Interviewer: A glutamate offers its negative charge from a loop between a helix and a set of strands. That is the setting on our target, a helix-turn-helix domain-containing protein from Bifidobacterium, and the binder is a nanobody.

Target: MAEAQFNEVIHAPMRLRICGMLHSAGEVEFAAIRDMLGASDAVCSKHLKVLADNGYVTLSKRPGQRNGHDVTWAMLTDAGSEAFEAHVASLRAIAGLG

Starting nanobody: QVQLVESGGGSVQAGGSLRLSCAASGSNFRINRMGWYRQAPGKQRELVAAIANLGSTEYADFVKGRFTISRDNAKNTVYLQMNSLKPEDTAVYYCKALVKDLSSSALPPHYWGQGTQVTVSS

The two are predicted to dock like this:
């Protein structure tokens, strides 16, 4: 179990939700992330970029089912997975859940 | 519980190749990500390569182009093909898996293998 360590980057409401989705599901398509957030493309893309710039997420492009357009997929890096788990441990400690 | 068993380590001369395998066993689980980590004496354990449930990969900068990670979903097994080995690659290589228990909403735990020694002589 990762040692508790609060993470300001991951704690932002939308980024916390992104990390939770990726941790639970593995690799996820941009549109599914955007729809889960209820956000615009721009807002979703901005939060994914922040996570990627911190080394917590990788973004990859794959051919989509529609002609000629690549689709962006996201997954947690090893560092991102560890940081998210450490952050969740800190939230459990704050809430008295051990 | 899930168990991880590594195999394929050993000794090889510089420039040689090895193929590591890591098989996951257990019941009622899905593997969200599996990967290989290594630890040389006196150094911290570091990521080598990882592969996600749909096939996207992550490689450490130092192994890009020499190592290839792959998986066989039917066998819950990942492989690390290690080519052009260097003495600096000498380490214990550990398999790690992020595993979702299909009967639980708990945060998926990590499981570690016991490690397999890779020794590259010059």

Numbering runs sequentially along each chain, without an antibody scheme. How firm is the evidence?

Designer: All structures and outcomes here come from a structural model, so they are plausible predictions that no measurement has confirmed.

Interviewer: The first step makes R33F in the nanobody's CDR1 loop, with A52M and E58Y in CDR2. What do the old residues touch?

Designer: That is unknown, since the starting design has no reliable placement on the target. The variant is predicted to bind more weakly. It is also unplaced, so contacts offer no explanation.

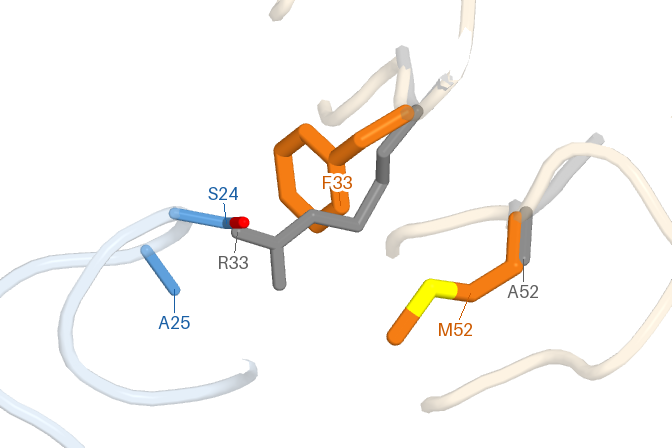
R33F and A52M near target Ser24 and Ala25, with old side chains gray, new ones orange and target residues blue. The close-ups each come from a single predicted structure, whose polar contacts are dashed; the text follows the consensus of the predictions, so the two can differ.

Interviewer: What about R30K, L54Y and L107F, one in each CDR?

Designer: Again there are no dependable contacts beforehand. Predicted binding is about the same, and the placement stays uncertain. We keep the starting design.

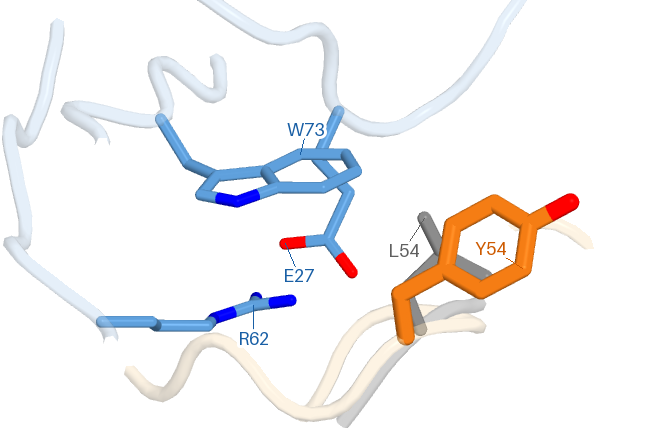
L54Y near target Glu27, Arg62 and Trp73.

Interviewer: And R33K, L54G and H110R, on that same unplaced design?

Designer: This variant is predicted to bind more tightly and becomes the current lead. It has a defined position: Lys33 rests against target Met75 and hydrogen-bonds to the backbone of target Leu76. The backbone of Gly54 hydrogen-bonds to target Glu27 and Arg62, while Arg110 in CDR3 grazes target Ser81 and Glu85. Glycine may let CDR2 approach closely, but this step cannot separate the three mutations.

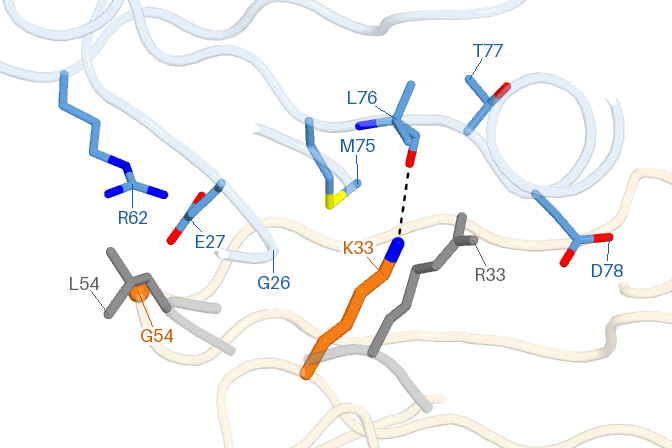
R33K and L54G with target Glu27, Arg62, Met75 and Leu76.

Interviewer: K33E changes that lysine, and L98M a CDR3 leucine that brushes target His23 through Gly26. What follows?

Designer: The pair is expected to reduce affinity sharply, leaving no trustworthy pose. Glutamate cannot donate a hydrogen bond to a backbone carbonyl as lysine can, though Met98 may also contribute.

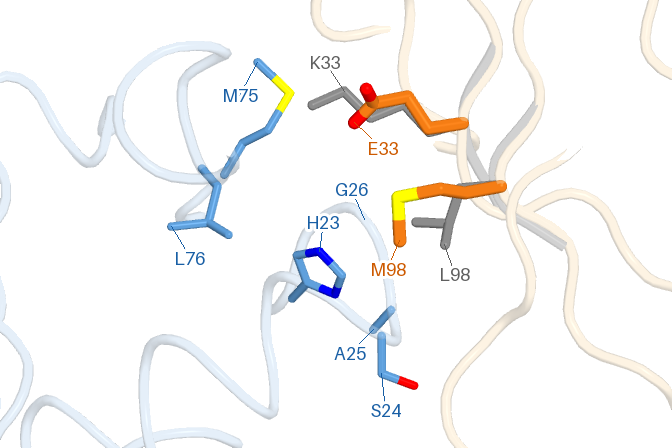
K33E and L98M with target His23 through Gly26, Met75 and Leu76.

Interviewer: How do A52G, G54E and T57S fare?

Designer: Ala52 sits against target Glu27, Gly54 bonds to Glu27 and Arg62, and Thr57 skims target Met75. The variant is predicted to bind much worse, with no settled position. Putting an acid beside Glu27 while removing alanine's packing could both be costly.

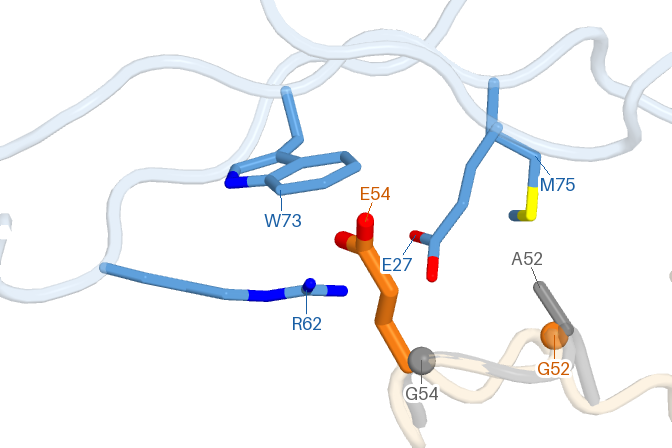
G54E and A52G with target Glu27, Arg62, Trp73 and Met75.

Interviewer: What happens with S56Y and P108H?

Designer: Ser56 hydrogen-bonds to target Glu27 and Arg62 and lies against Met75, while Pro108 leans on target Ser24. Predicted affinity falls steeply, and the pose becomes uncertain. Either ring may be too bulky for its place.

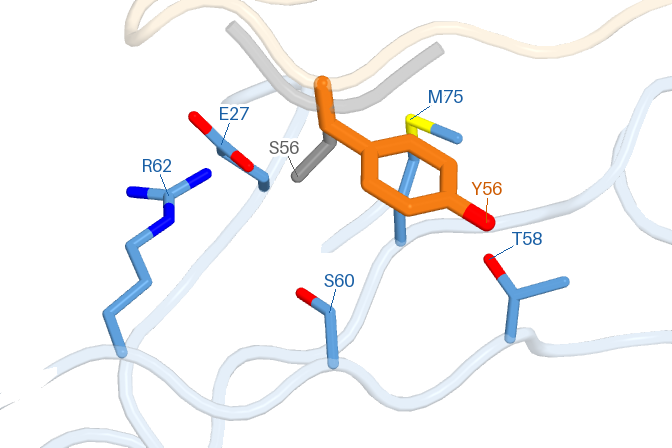
S56Y with target Glu27, Thr58, Ser60, Arg62 and Met75.

Interviewer: And T57M, at the threonine that skims target Met75?

Designer: It is expected to enhance affinity and joins the current lead. Met57 lightly touches target Thr58 as well as Met75, and the nanobody's Asn32 gains a hydrogen bond to the backbone of target Ala25. The longer, flexible side chain may help the binder settle against the strands.

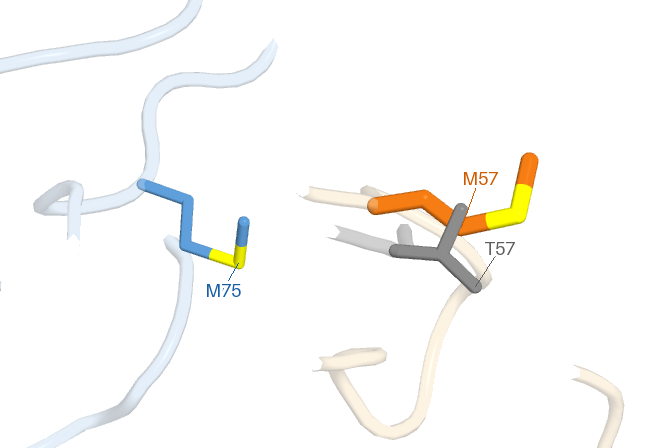
T57M beside target Met75.

Interviewer: G54L restores the original leucine where glycine's backbone meets target Glu27 and Arg62. What is the effect?

Designer: The variant is predicted to bind far more weakly and has no clear placement. This isolates the value of Gly54. Leucine probably crowds the target or resists a backbone shape that glycine adopts easily.

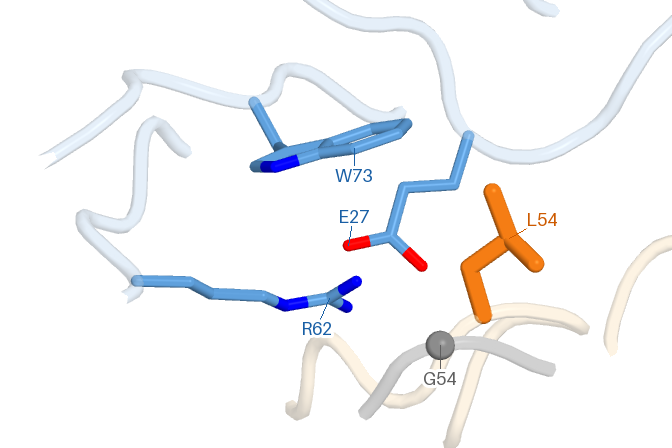
G54L with target Glu27, Arg62 and Trp73.

Interviewer: What does L98N do to the leucine brushing target His23 through Gly26?

Designer: It is predicted to bind worse. Asn98 makes no lasting contact, Asn32 loses its bond to target Ala25, and Arg110 loses the hydrogen bond and packing it has with target His23 in the current lead. Leucine's nonpolar bulk may help position these neighbors.

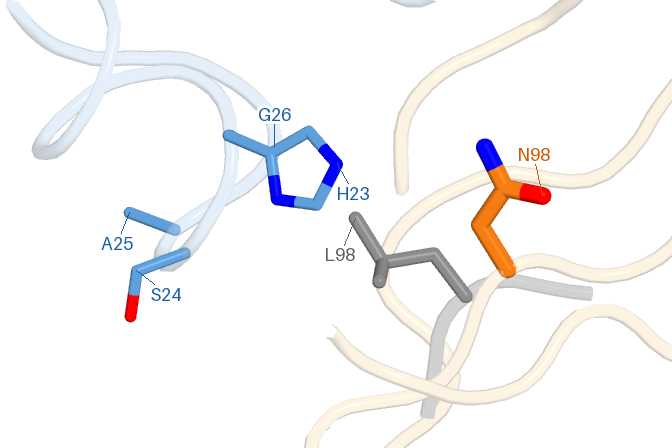
L98N with target His23, Ser24, Ala25 and Gly26.

Interviewer: And L98P, at the same leucine?

Designer: A large drop in affinity is expected, and the model cannot place the binder reliably. Proline likely removes the same support and also distorts the base of CDR3.

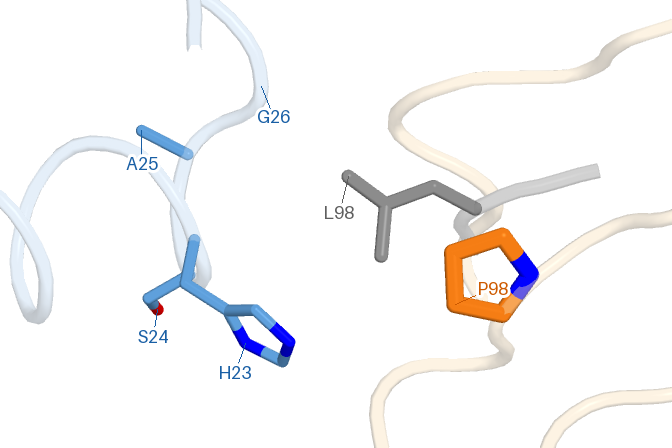
L98P with target His23, Ser24, Ala25 and Gly26.

Interviewer: How about G55K in CDR2?

Designer: The nanobody's Gly55 only grazes target Glu27 and Arg62. The mutation is expected to reduce affinity. Lysine keeps those faint contacts, but Asn32 loses its bond to target Ala25, perhaps because the loops shift.

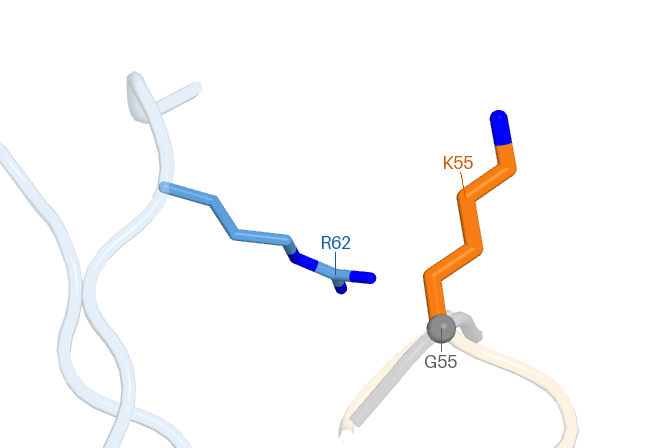
G55K beside target Arg62.

Interviewer: This step combines K33I, G54Y and P108T. Where does that lead?

Designer: The old residues hold target Met75 and Leu76, Glu27 and Arg62, and Ser24, respectively. The variant is predicted to bind much more weakly, without a credible pose. Isoleucine lacks lysine's hydrogen-bond donor and tyrosine adds bulk, but their separate effects are unknown.

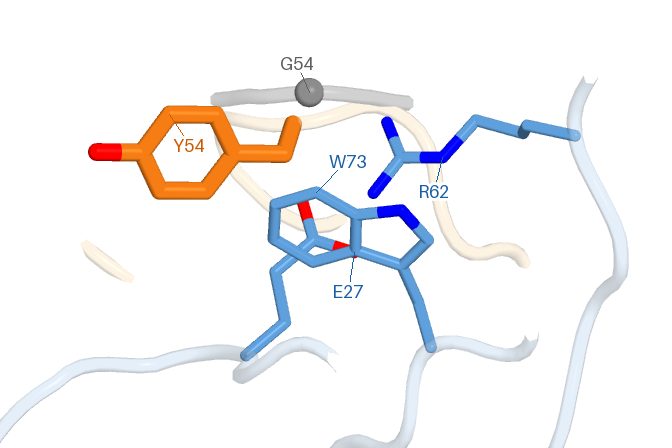
G54Y with target Glu27, Arg62 and Trp73.

Interviewer: G54D puts an acid where glycine bonds to target Glu27 and Arg62. Can it pair with the arginine?

Designer: It is predicted to bind far worse, and no dependable pose supports such a pair. Even this short side chain may not fit, and Glu27 could repel it.

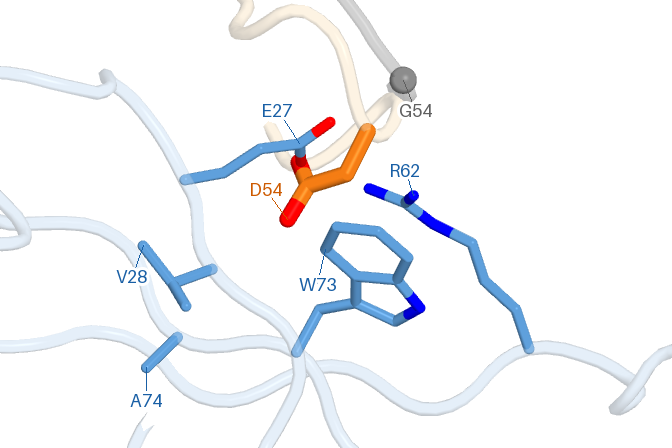
G54D with target Glu27, Arg62 and Trp73.

Interviewer: And the opposite charge at that glycine, G54R?

Designer: That is expected to reduce affinity greatly, again leaving the placement uncertain. With both charges disfavored, space or backbone shape is the likelier constraint.

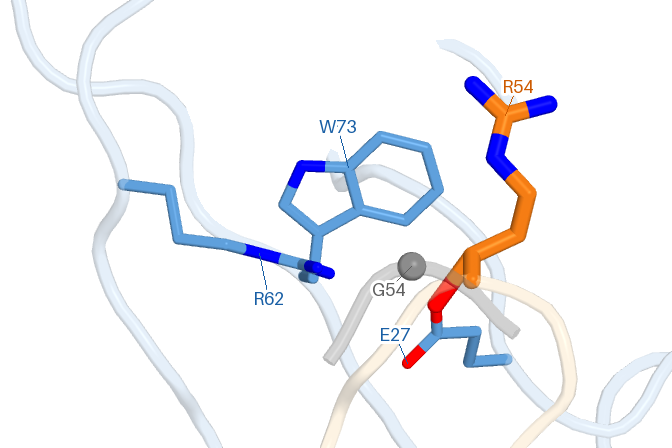
G54R with target Glu27, Arg62 and Trp73.

Interviewer: What about A52V, at the alanine against target Glu27?

Designer: The variant is predicted to bind much more weakly and loses its defined position. Valine adds just two methyl groups, which suggests a very snug fit.

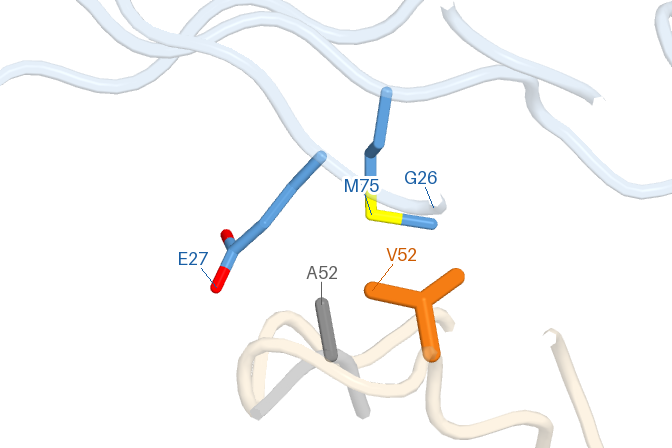
A52V with target Gly26, Glu27 and Met75.

Interviewer: How does G54K compare with the glycine bonded to target Glu27 and Arg62?

Designer: Predicted binding is far worse, with no reliable pose. Even a flexible side chain seems unable to substitute for having none.

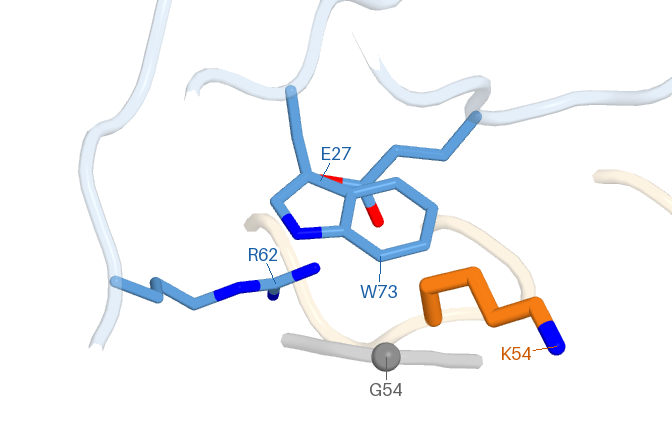
G54K with target Glu27, Arg62 and Trp73.

Interviewer: What do G55Y, S56T and E58R change?

Designer: Gly55 grazes target Glu27 and Arg62, and Ser56 bonds to both and to Ser60 while touching Met75. Glu58 lies against target Thr77 and bonds to the backbone of Asp78. Together the mutations are expected to reduce affinity severely, and the pose is unresolved. Arginine cannot accept a backbone hydrogen bond as glutamate can, and the other two may crowd the loop.

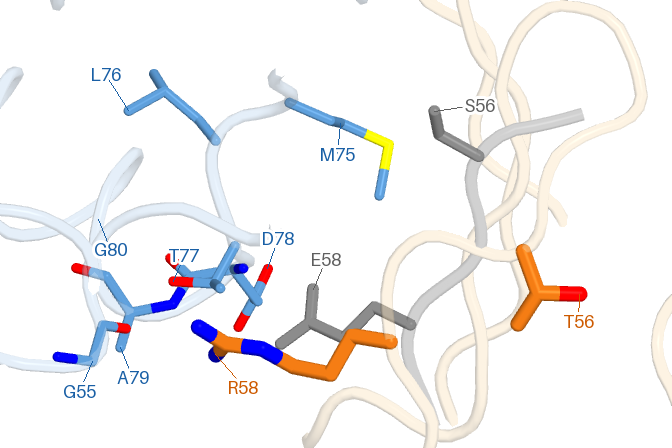
S56T and E58R with target Met75, Leu76, Thr77 and Asp78.

Interviewer: And N53F with K100R?

Designer: Asn53 just reaches target Glu27, and Lys100 has no consistent target contact. The pair is predicted to bind better and is carried into the current lead. Phe53 still only grazes Glu27 and Arg100 makes no stable contact, but Lys33 now also rests against target Gly26. The benefit may be indirect, and neither mutation can be credited alone.

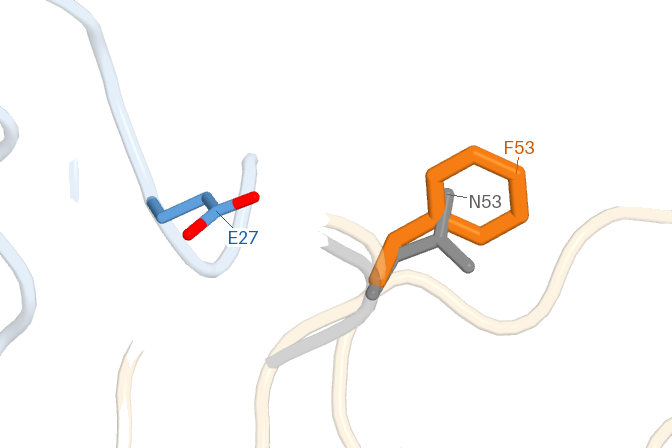
N53F beside target Glu27.

Interviewer: What comes of K33R, G54D and G55P?

Designer: Lys33 engages target Gly26, Met75 and Leu76, Gly54 bonds to Glu27 and Arg62, and Gly55 brushes those two. The variant is predicted to bind much worse, with no firm placement. G54D alone is already very costly, so we learn little about the others.

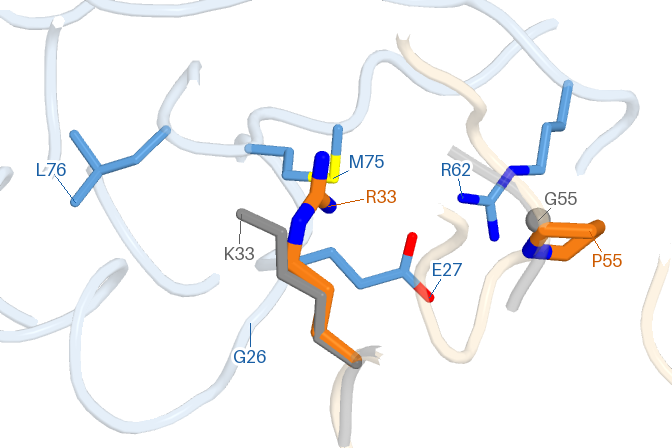
K33R and G55P with target Gly26, Glu27, Arg62, Met75 and Leu76.

Interviewer: Which design is best overall?

Designer: The one carrying R33K, N53F, L54G, T57M, K100R and H110R. It is predicted to bind far more tightly than the start, though its modelled interface is only moderately confident.

Final nanobody: QVQLVESGGGSVQAGGSLRLSCAASGSNFRINKMGWYRQAPGKQRELVAAIAFGGSMEYADFVKGRFTISRDNAKNTVYLQMNSLKPEDTAVYYCKALVRDLSSSALPPRYWGQGTQVTVSS

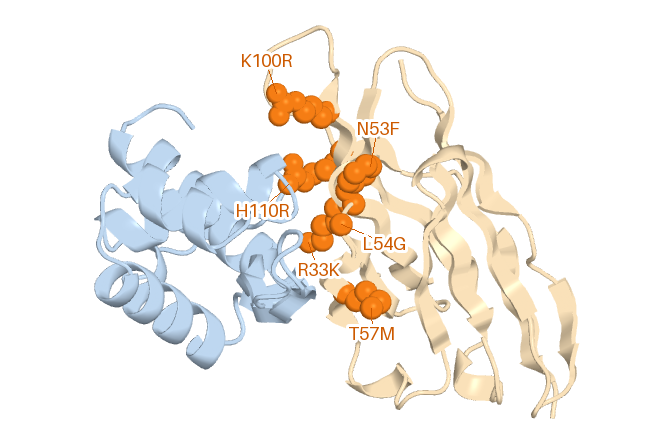
The final complex, with the target pale blue, the binder pale orange and the changed side chains as orange spheres.

Interviewer: So what does this target want from a binder?

Designer: The predictions favor small CDR2 residues around target Glu27 and Arg62: Ala52 for close packing, Gly54 for backbone hydrogen bonds, glycine at 55, and Ser56, whose hydroxyl suits the polar cluster that includes target Ser60.

Nearby, the modelled interface uses Lys33 as a long donor reaching past target Met75 to the Leu76 backbone. Target Asp78 takes hydrogen bonds with Glu58 and framework Tyr37, and packs against framework Leu47. Along target His23 to Ala25, Asn32 and Arg110 supply hydrogen bonds and Pro108 packs, apparently supported by nonpolar Leu98. Most of these roles are not isolated by single mutations.

At the edge, the predictions favor methionine at 57 and the pairing of Phe53 with Arg100. They argue against extra bulk at 52 or 55, asparagine or proline at 98, and, most consistently, replacing the glycine at 54.